A binder for this thioredoxin domain-containing protein had to solve a mixed chemical problem. The site combined exposed methionine, proline and phenylalanine side chains with polar side chains and open stretches of backbone, which give up hydrogen bonds to water when covered.

Target sequence: MQIIDATSPEQFQQLLAEHPRVLVDFHKDNCPGCRMLEMSLQRVGAGDAGHGTTLLRVQLEVVGEAFFKGLGLQQTPTLSVFRDGDERARLPGFQSPAQIEAAIGEYLGG

Starting minibinder, 82 residues: GPDELVKLNPEEERQMSEFMERMARNLERRLRGLPPEPENGDNPVPVDRMSRKDLEELRDMTRRPGELGRRVVELIEEILAQ

Predicted complex (target, then binder):
Amino acid sequence: MQIIDATSPEQFQQLLAEHPRVLVDFHKDNCPGCRMLEMSLQRVGAGDAGHGTTLLRVQLEVVGEAFFKGLGLQQTPTLSVFRDGDERARLPGFQSPAQIEAAIGEYLGG
Amino acid sequence: GPDELVKLNPEEERQMSEFMERMARNLERRLRGLPPEPENGDNPVPVDRMSRKDLEELRDMTRRPGELGRRVVELIEEILAQ
Repeated sequence: MQIIDATSPEQFQQLLAEHPRVLVDFHKDNCPGCRMLEMSLQRVGAGDAGHGTTLLRVQLEVVGEAFFKGLGLQQTPTLSVFRDGDERARLPGFQSPAQIEAAIGEYLGG
Repeated sequence: GPDELVKLNPEEERQMSEFMERMARNLERRLRGLPPEPENGDNPVPVDRMSRKDLEELRDMTRRPGELGRRVVELIEEILAQ
């Protein structure tokens, strides 16, 4: 699974257009749920289910609170699933490795 | 470069403890057949919808020294024993 840390709102949007199968981890500093979600994503990335999927990490402190608010993000972490630039699912909070694998299968045809 | 240990500073440790306490309360509610507490803030843990496999993965990920870590693992194990 290719991992990219977004550097700006503009780069985030460009990356969504460039990659057909994307998981987006919306996270921030001082966030225990964010650390646990990252552990789940690392386990998914080590297995076959993450093959062909891009993990795009988007940090509140990097892109700004206005950008998170503009996307309607009410909770952090949030894991979003994008296919061909379209948001197919938005999963608030911690997700287990099995929950992430199920989301990949359901929304990315994986 | 050599791997660095990722350590939580005191504020991060306090936040992790508060998160684990909320997780324990919601696991206890699930044992009693109650819905989780309303989640209006950050760091949701939707334990009410976790399958057996999800709970096993959560237990492995929350296993750490201390009374709170043991309490979370015990609650998960009680749910799995049902």

All structures and effects on binding were computed with a model, and none was measured. The starting binder met the site with two helices and the loop between them. Each step made one or two swaps in the template, the best binder so far. Target residues are always marked as such; all others belong to the binder.

## Step 1: P44L

In the loop, P44 lay against target Q75 and G93 and shared a backbone hydrogen bond with target F94. With leucine there, predicted affinity increased, and P44L entered the template. L44 kept these contacts and added target P92, while D54 gained a hydrogen bond to target Q99 and M23 and G41 lost contacts. Longer reach or release from proline's rigid ring may have helped.

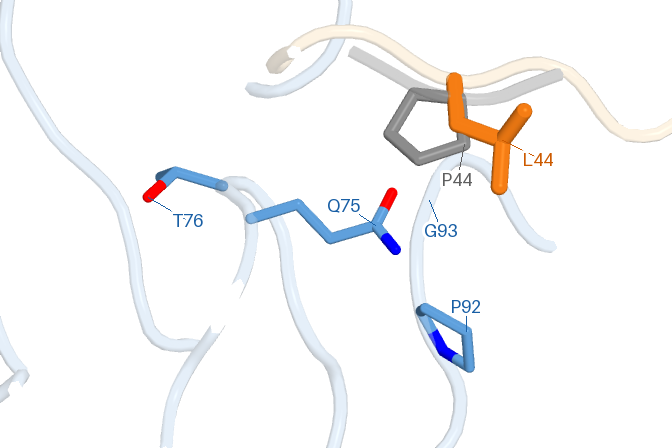
P44L beside target Q75, T76, P92 and G93, with the old side chain gray, the new one orange and target residues blue. Throughout, dashed lines are the polar contacts of just the one model drawn; some don't hold up in repeat predictions, and the text doesn't count them.

## Step 2: G1H+D54K

Terminal G1 had no lasting contact, while D54, in the second helix, hydrogen-bonded to target S96 and Q99. Following these swaps, predicted binding was greatly reduced. K54 still touched target Q99 but made neither bond, and H1 stayed unengaged. Lysine's length or positive charge may have suited the spot poorly, although neither swap was tested alone.

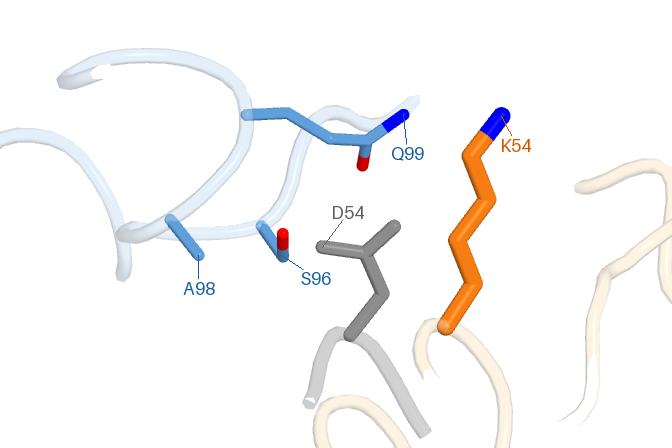
D54K with target S96, A98 and Q99.

## Step 3: P46A+M61Q

Loop residue P46 grazed target F94, and M61, in the second helix, rested on target M36, M39, S40, F94 and P97. The variant was predicted to bind more tightly than the template, and both swaps were kept. A46 made no lasting contact. Q61 stayed against target M39 and F94 and hydrogen-bonded to target S40 and the backbone of target M36. Satisfying polar groups within a greasy patch plausibly helped, but the credit could not be divided between the swaps.

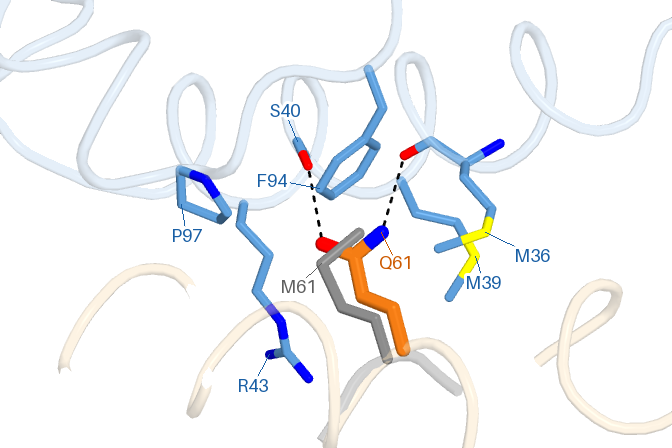
M61Q among target M36, M39, S40, R43, F94 and P97.

## Step 4: D54H

D54 still hydrogen-bonded to target S96 and Q99. For the histidine variant, modelled affinity stayed about level, and aspartate remained. H54 touched only target Q99 and formed neither bond, suggesting that those bonds contributed little on balance.

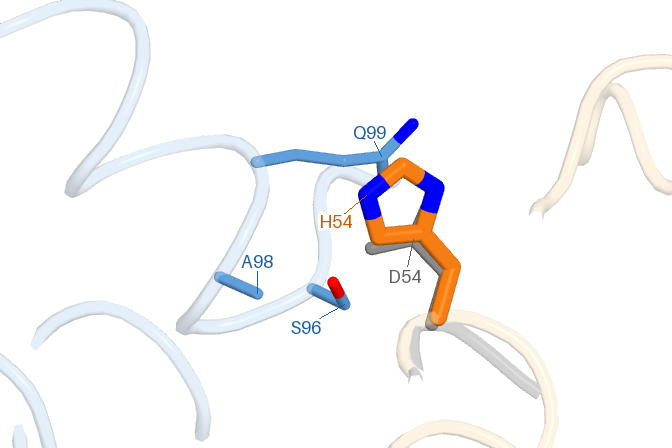
D54H with target S96, A98 and Q99.

## Step 5: D42K

Loop residue D42 formed a salt bridge with target K28 and a hydrogen bond to the backbone of target T76. Predicted binding with D42K worsened sharply. K42 found no stable partner, and the binder shifted on the target, probably because like charges had replaced an attractive pair.

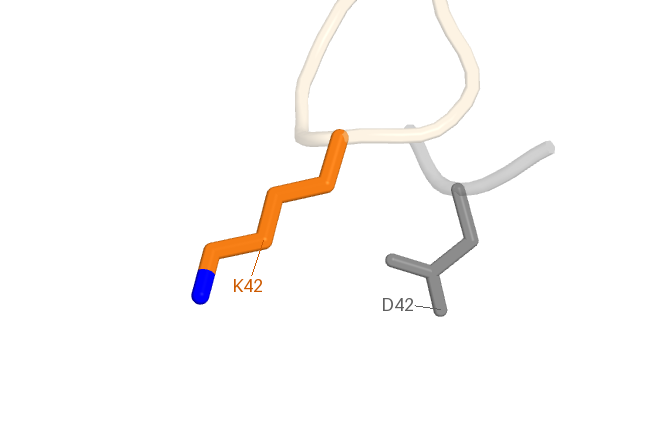
D42K, with the old binder laid onto the new pose.

## Step 6: L58E+T62K

In the second helix, L58 covered target F94 and T62 met target M36. Computed affinity after these swaps was much reduced. The model could not place the variant reliably, so its contacts were unknown. Pressing charges against nonpolar surface was a likely cost, from either swap or both.

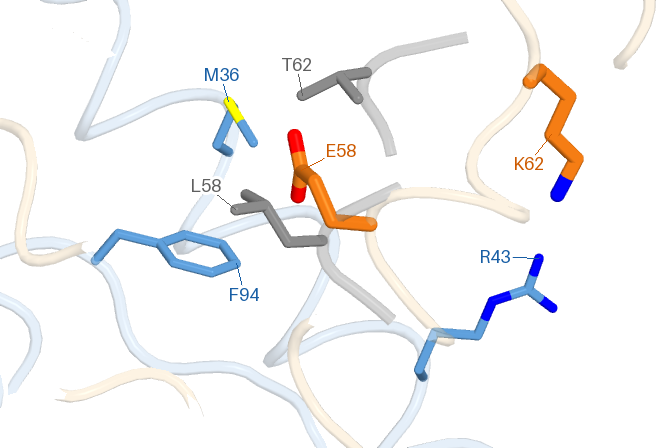
L58E+T62K laid onto the earlier design's pose, with target M36, R43 and F94.

## Step 7: M16Y

M16, in the first helix, leaned on target P32. With tyrosine, predicted affinity roughly matched that of the template, which was retained. Y16 only brushed target P32, E12 lost its salt bridge to target R35, and Q61 lost its bond to the backbone of target M36. These losses apparently mattered little.

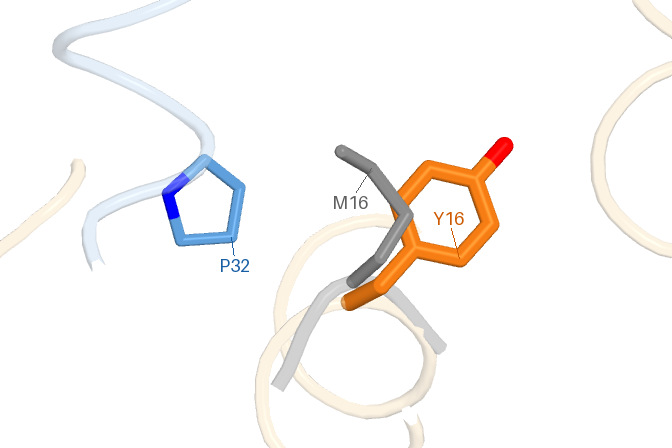
M16Y beside target P32.

## Step 8: Q15R

Q15, also in the first helix, touched target N30 and P32. Following Q15R, modelled binding was essentially unaltered, and glutamine stayed. Arginine met the same residues, so either long polar side chain seemed adequate.

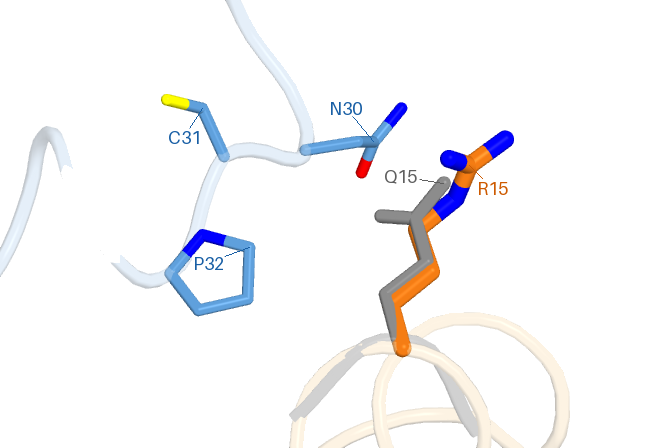
Q15R with target N30, C31 and P32.

## Step 9: V45A+D54T

Loop residue V45 sat against target F94, while D54 bonded to target S96 and Q99. This variant was predicted to bind less tightly than the template. A45 scarcely reached target F94, T54 kept a hydrogen bond only to target S96, and N43 and L44 lost backbone bonds to target Q75. Since histidine had been tolerated at 54, poorer loop packing was a plausible, unproven cause.

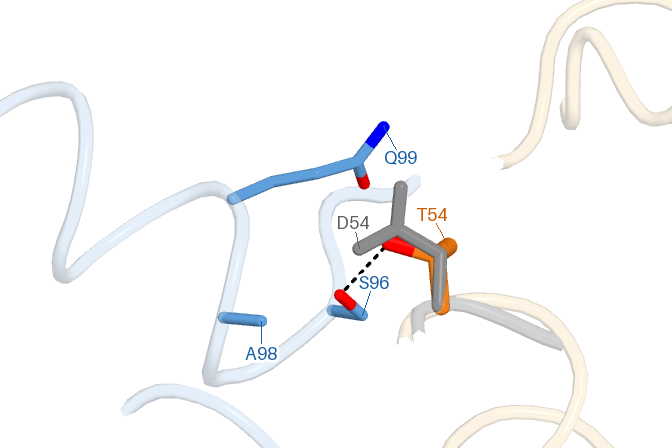
D54T with target S96, A98 and Q99.

## Step 10: N43R

In the loop, N43 hydrogen-bonded to the backbone of target G33, while its own backbone bonded to target Q75 and T76. For the arginine variant, predicted affinity fell steeply. No trustworthy arrangement of the complex emerged. Arginine was probably too large for a niche where a small amide had fitted.

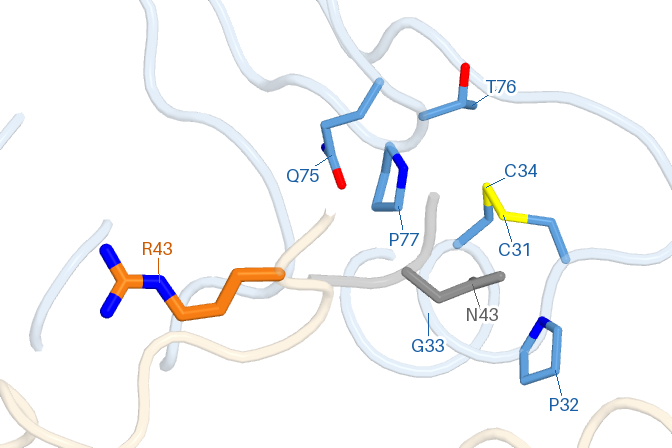
N43R laid onto the earlier design's pose, with target C31, P32, G33, C34, Q75, T76 and P77.

## Step 11: D54N

This swap removed the charge of D54, the partner of target S96 and Q99. Computed binding with D54N held, and the template was left alone. N54 kept the bond to target S96 and still touched target Q99, so a negative charge appeared unnecessary here.

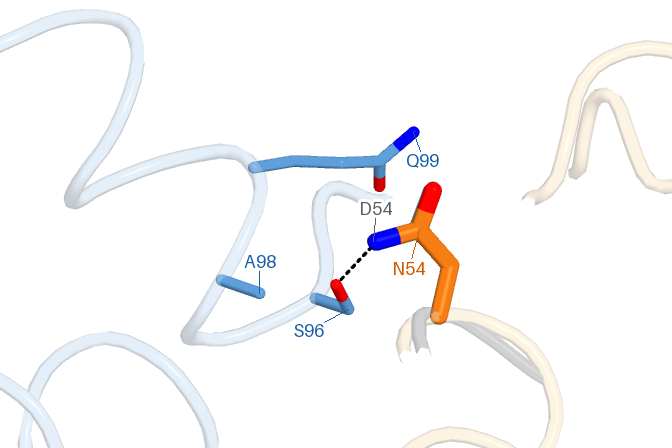
D54N with target S96, A98 and Q99.

## Step 12: D42E

D42, paired with target K28 and the backbone of target T76, was lengthened by one carbon. Predicted affinity after D42E was about unchanged, and aspartate stayed. E42 lost the bond to target T76 but kept the salt bridge, while G41 gained a backbone bond to target T76. Together with D42K, this suggested that charge mattered more than exact length.

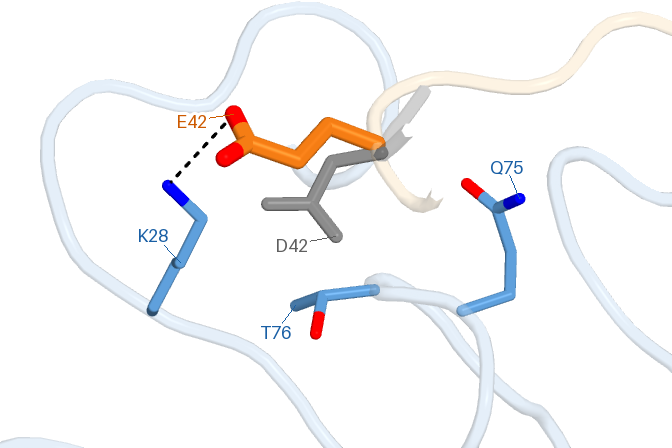
D42E with target K28, Q75 and T76.

## Step 13: P65F

P65, in the second helix, had no persistent contact with the target. With phenylalanine, predicted affinity increased, and P65F joined the template. F65 lay across target M36 and M39, and R64 now reached target M39, although E12 lost its salt bridge to target R35. The ring probably helped by covering exposed methionines, whose flexible side chains fit well against aromatic groups.

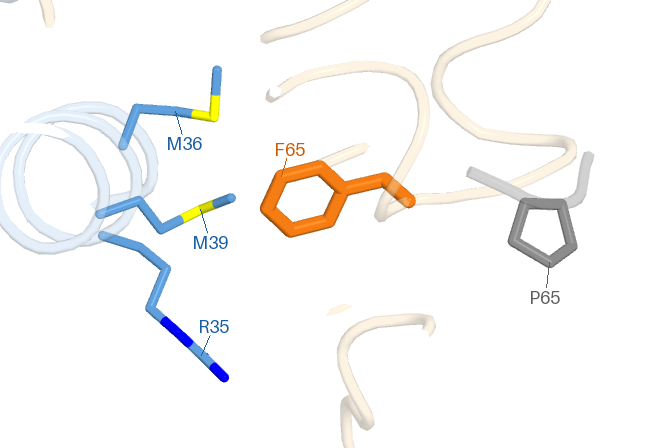
P65F with target R35, M36 and M39, the old binder laid onto the new pose.

## Step 14: R64L

Neighboring R64 rested against target M39. Following R64L, modelled binding was much the same, and arginine remained. Leucine made the same contact, which suggested that a stretch of hydrocarbon sufficed, with or without a charged tip.

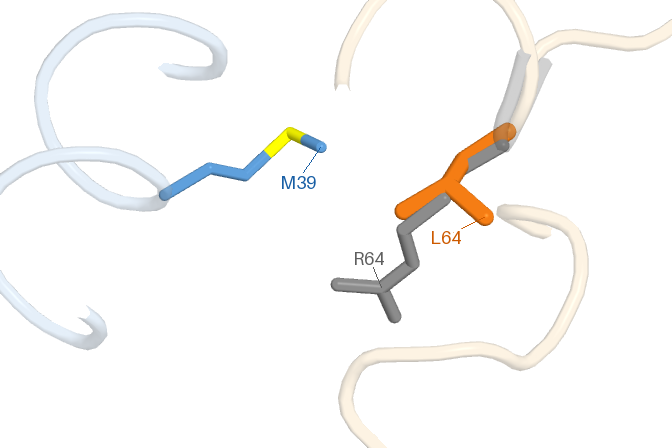
R64L beside target M39.

## Step 15: M16W+V45Y

M16 touched target P32, and V45 touched target F94. The doubly aromatic variant was predicted to bind far less tightly than the template. W16 spread over target P32, R35 and M36, and Y45 stayed on target F94, but D42 lost its salt bridge to target K28 and Q15 left target P32. Bulk at either position may have disturbed the surrounding fit.

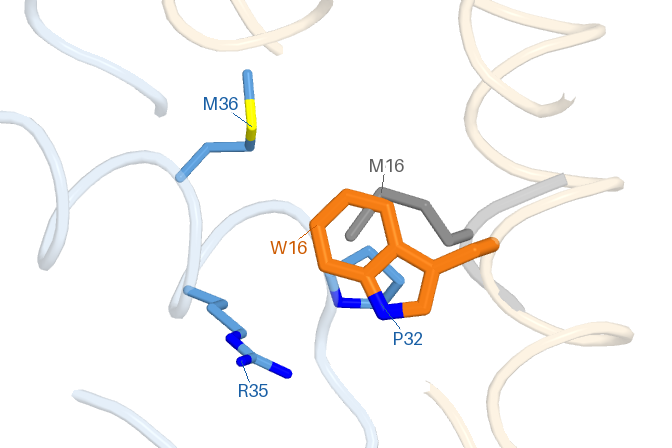
M16W with target P32, R35 and M36.

## Step 16: T62S

By now T62 only skimmed target M36. Predicted binding with T62S held, and threonine was retained. Serine made the same faint contact, so the methyl group seemed dispensable.

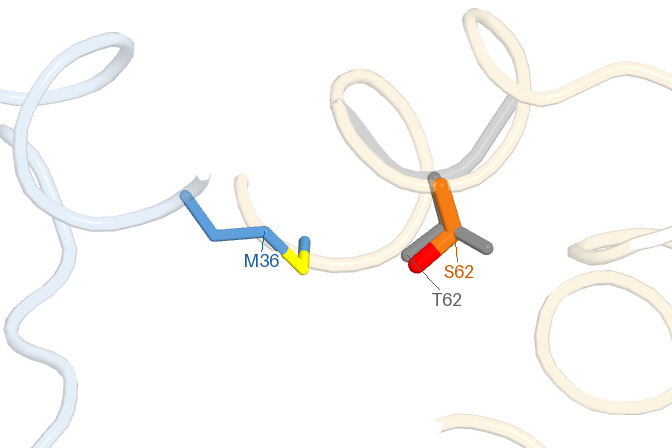
T62S beside target M36.

## Step 17: L44R

L44 lay on target P92, with its backbone bonded to target Q75 and F94. Computed affinity after L44R was about unchanged, and leucine stayed. R44 kept both bonds but leaned on target Q75 instead of target P92. Leucine's earlier benefit may therefore have owed more to replacing proline than to one particular contact.

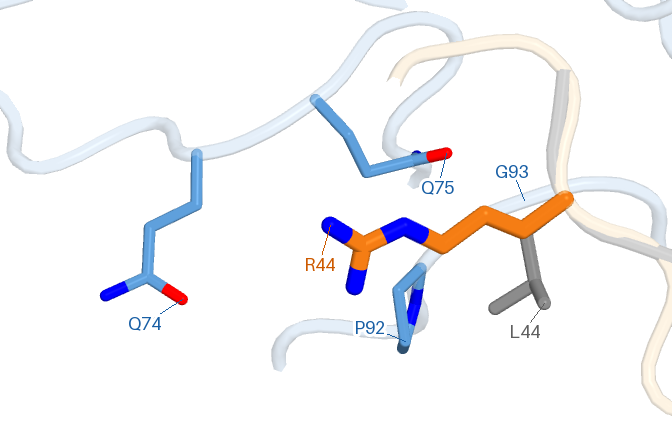
L44R with target Q74, Q75, P92 and G93.

## The resulting binder

The best design carried P44L+P46A+M61Q+P65F. It was predicted to bind far better than the starting binder, and its interface was modelled with confidence.

Final sequence: GPDELVKLNPEEERQMSEFMERMARNLERRLRGLPPEPENGDNLVAVDRMSRKDLEELRDQTRRFGELGRRVVELIEEILAQ

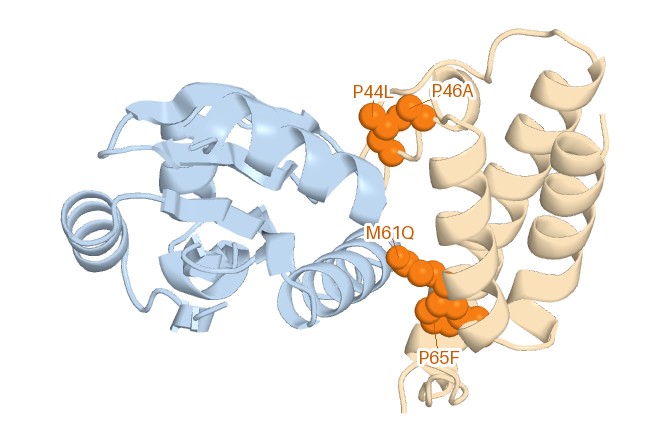
The final complex, with the target pale blue, the binder pale orange and side chains that differ from the start as orange spheres.

In the binder's loop, the predictions favored an acid at 42 facing target K28, a compact asparagine at 43, and leucine or arginine rather than proline at 44. Valine remained the best choice seen at 45, although its smaller and larger replacements were tried only in pairs.

Along the helices, the favored design covered target P32 with M16 and F19, target F94 with L58, and target M36 and M39 with an aromatic ring at 65. Q61, introduced with A46, supplied hydrogen bonds within that patch, and E57, never varied, bonded to target S96 and A98. Positions 15, 62 and 64 tolerated the single swaps tried, and 54 accepted histidine or asparagine.

The predictions argued against lysine at 42 and arginine at 43. With the weaker certainty of paired swaps, they also argued against lysine at 54, charges at 58 and 62, and large aromatics at 16 and 45 together.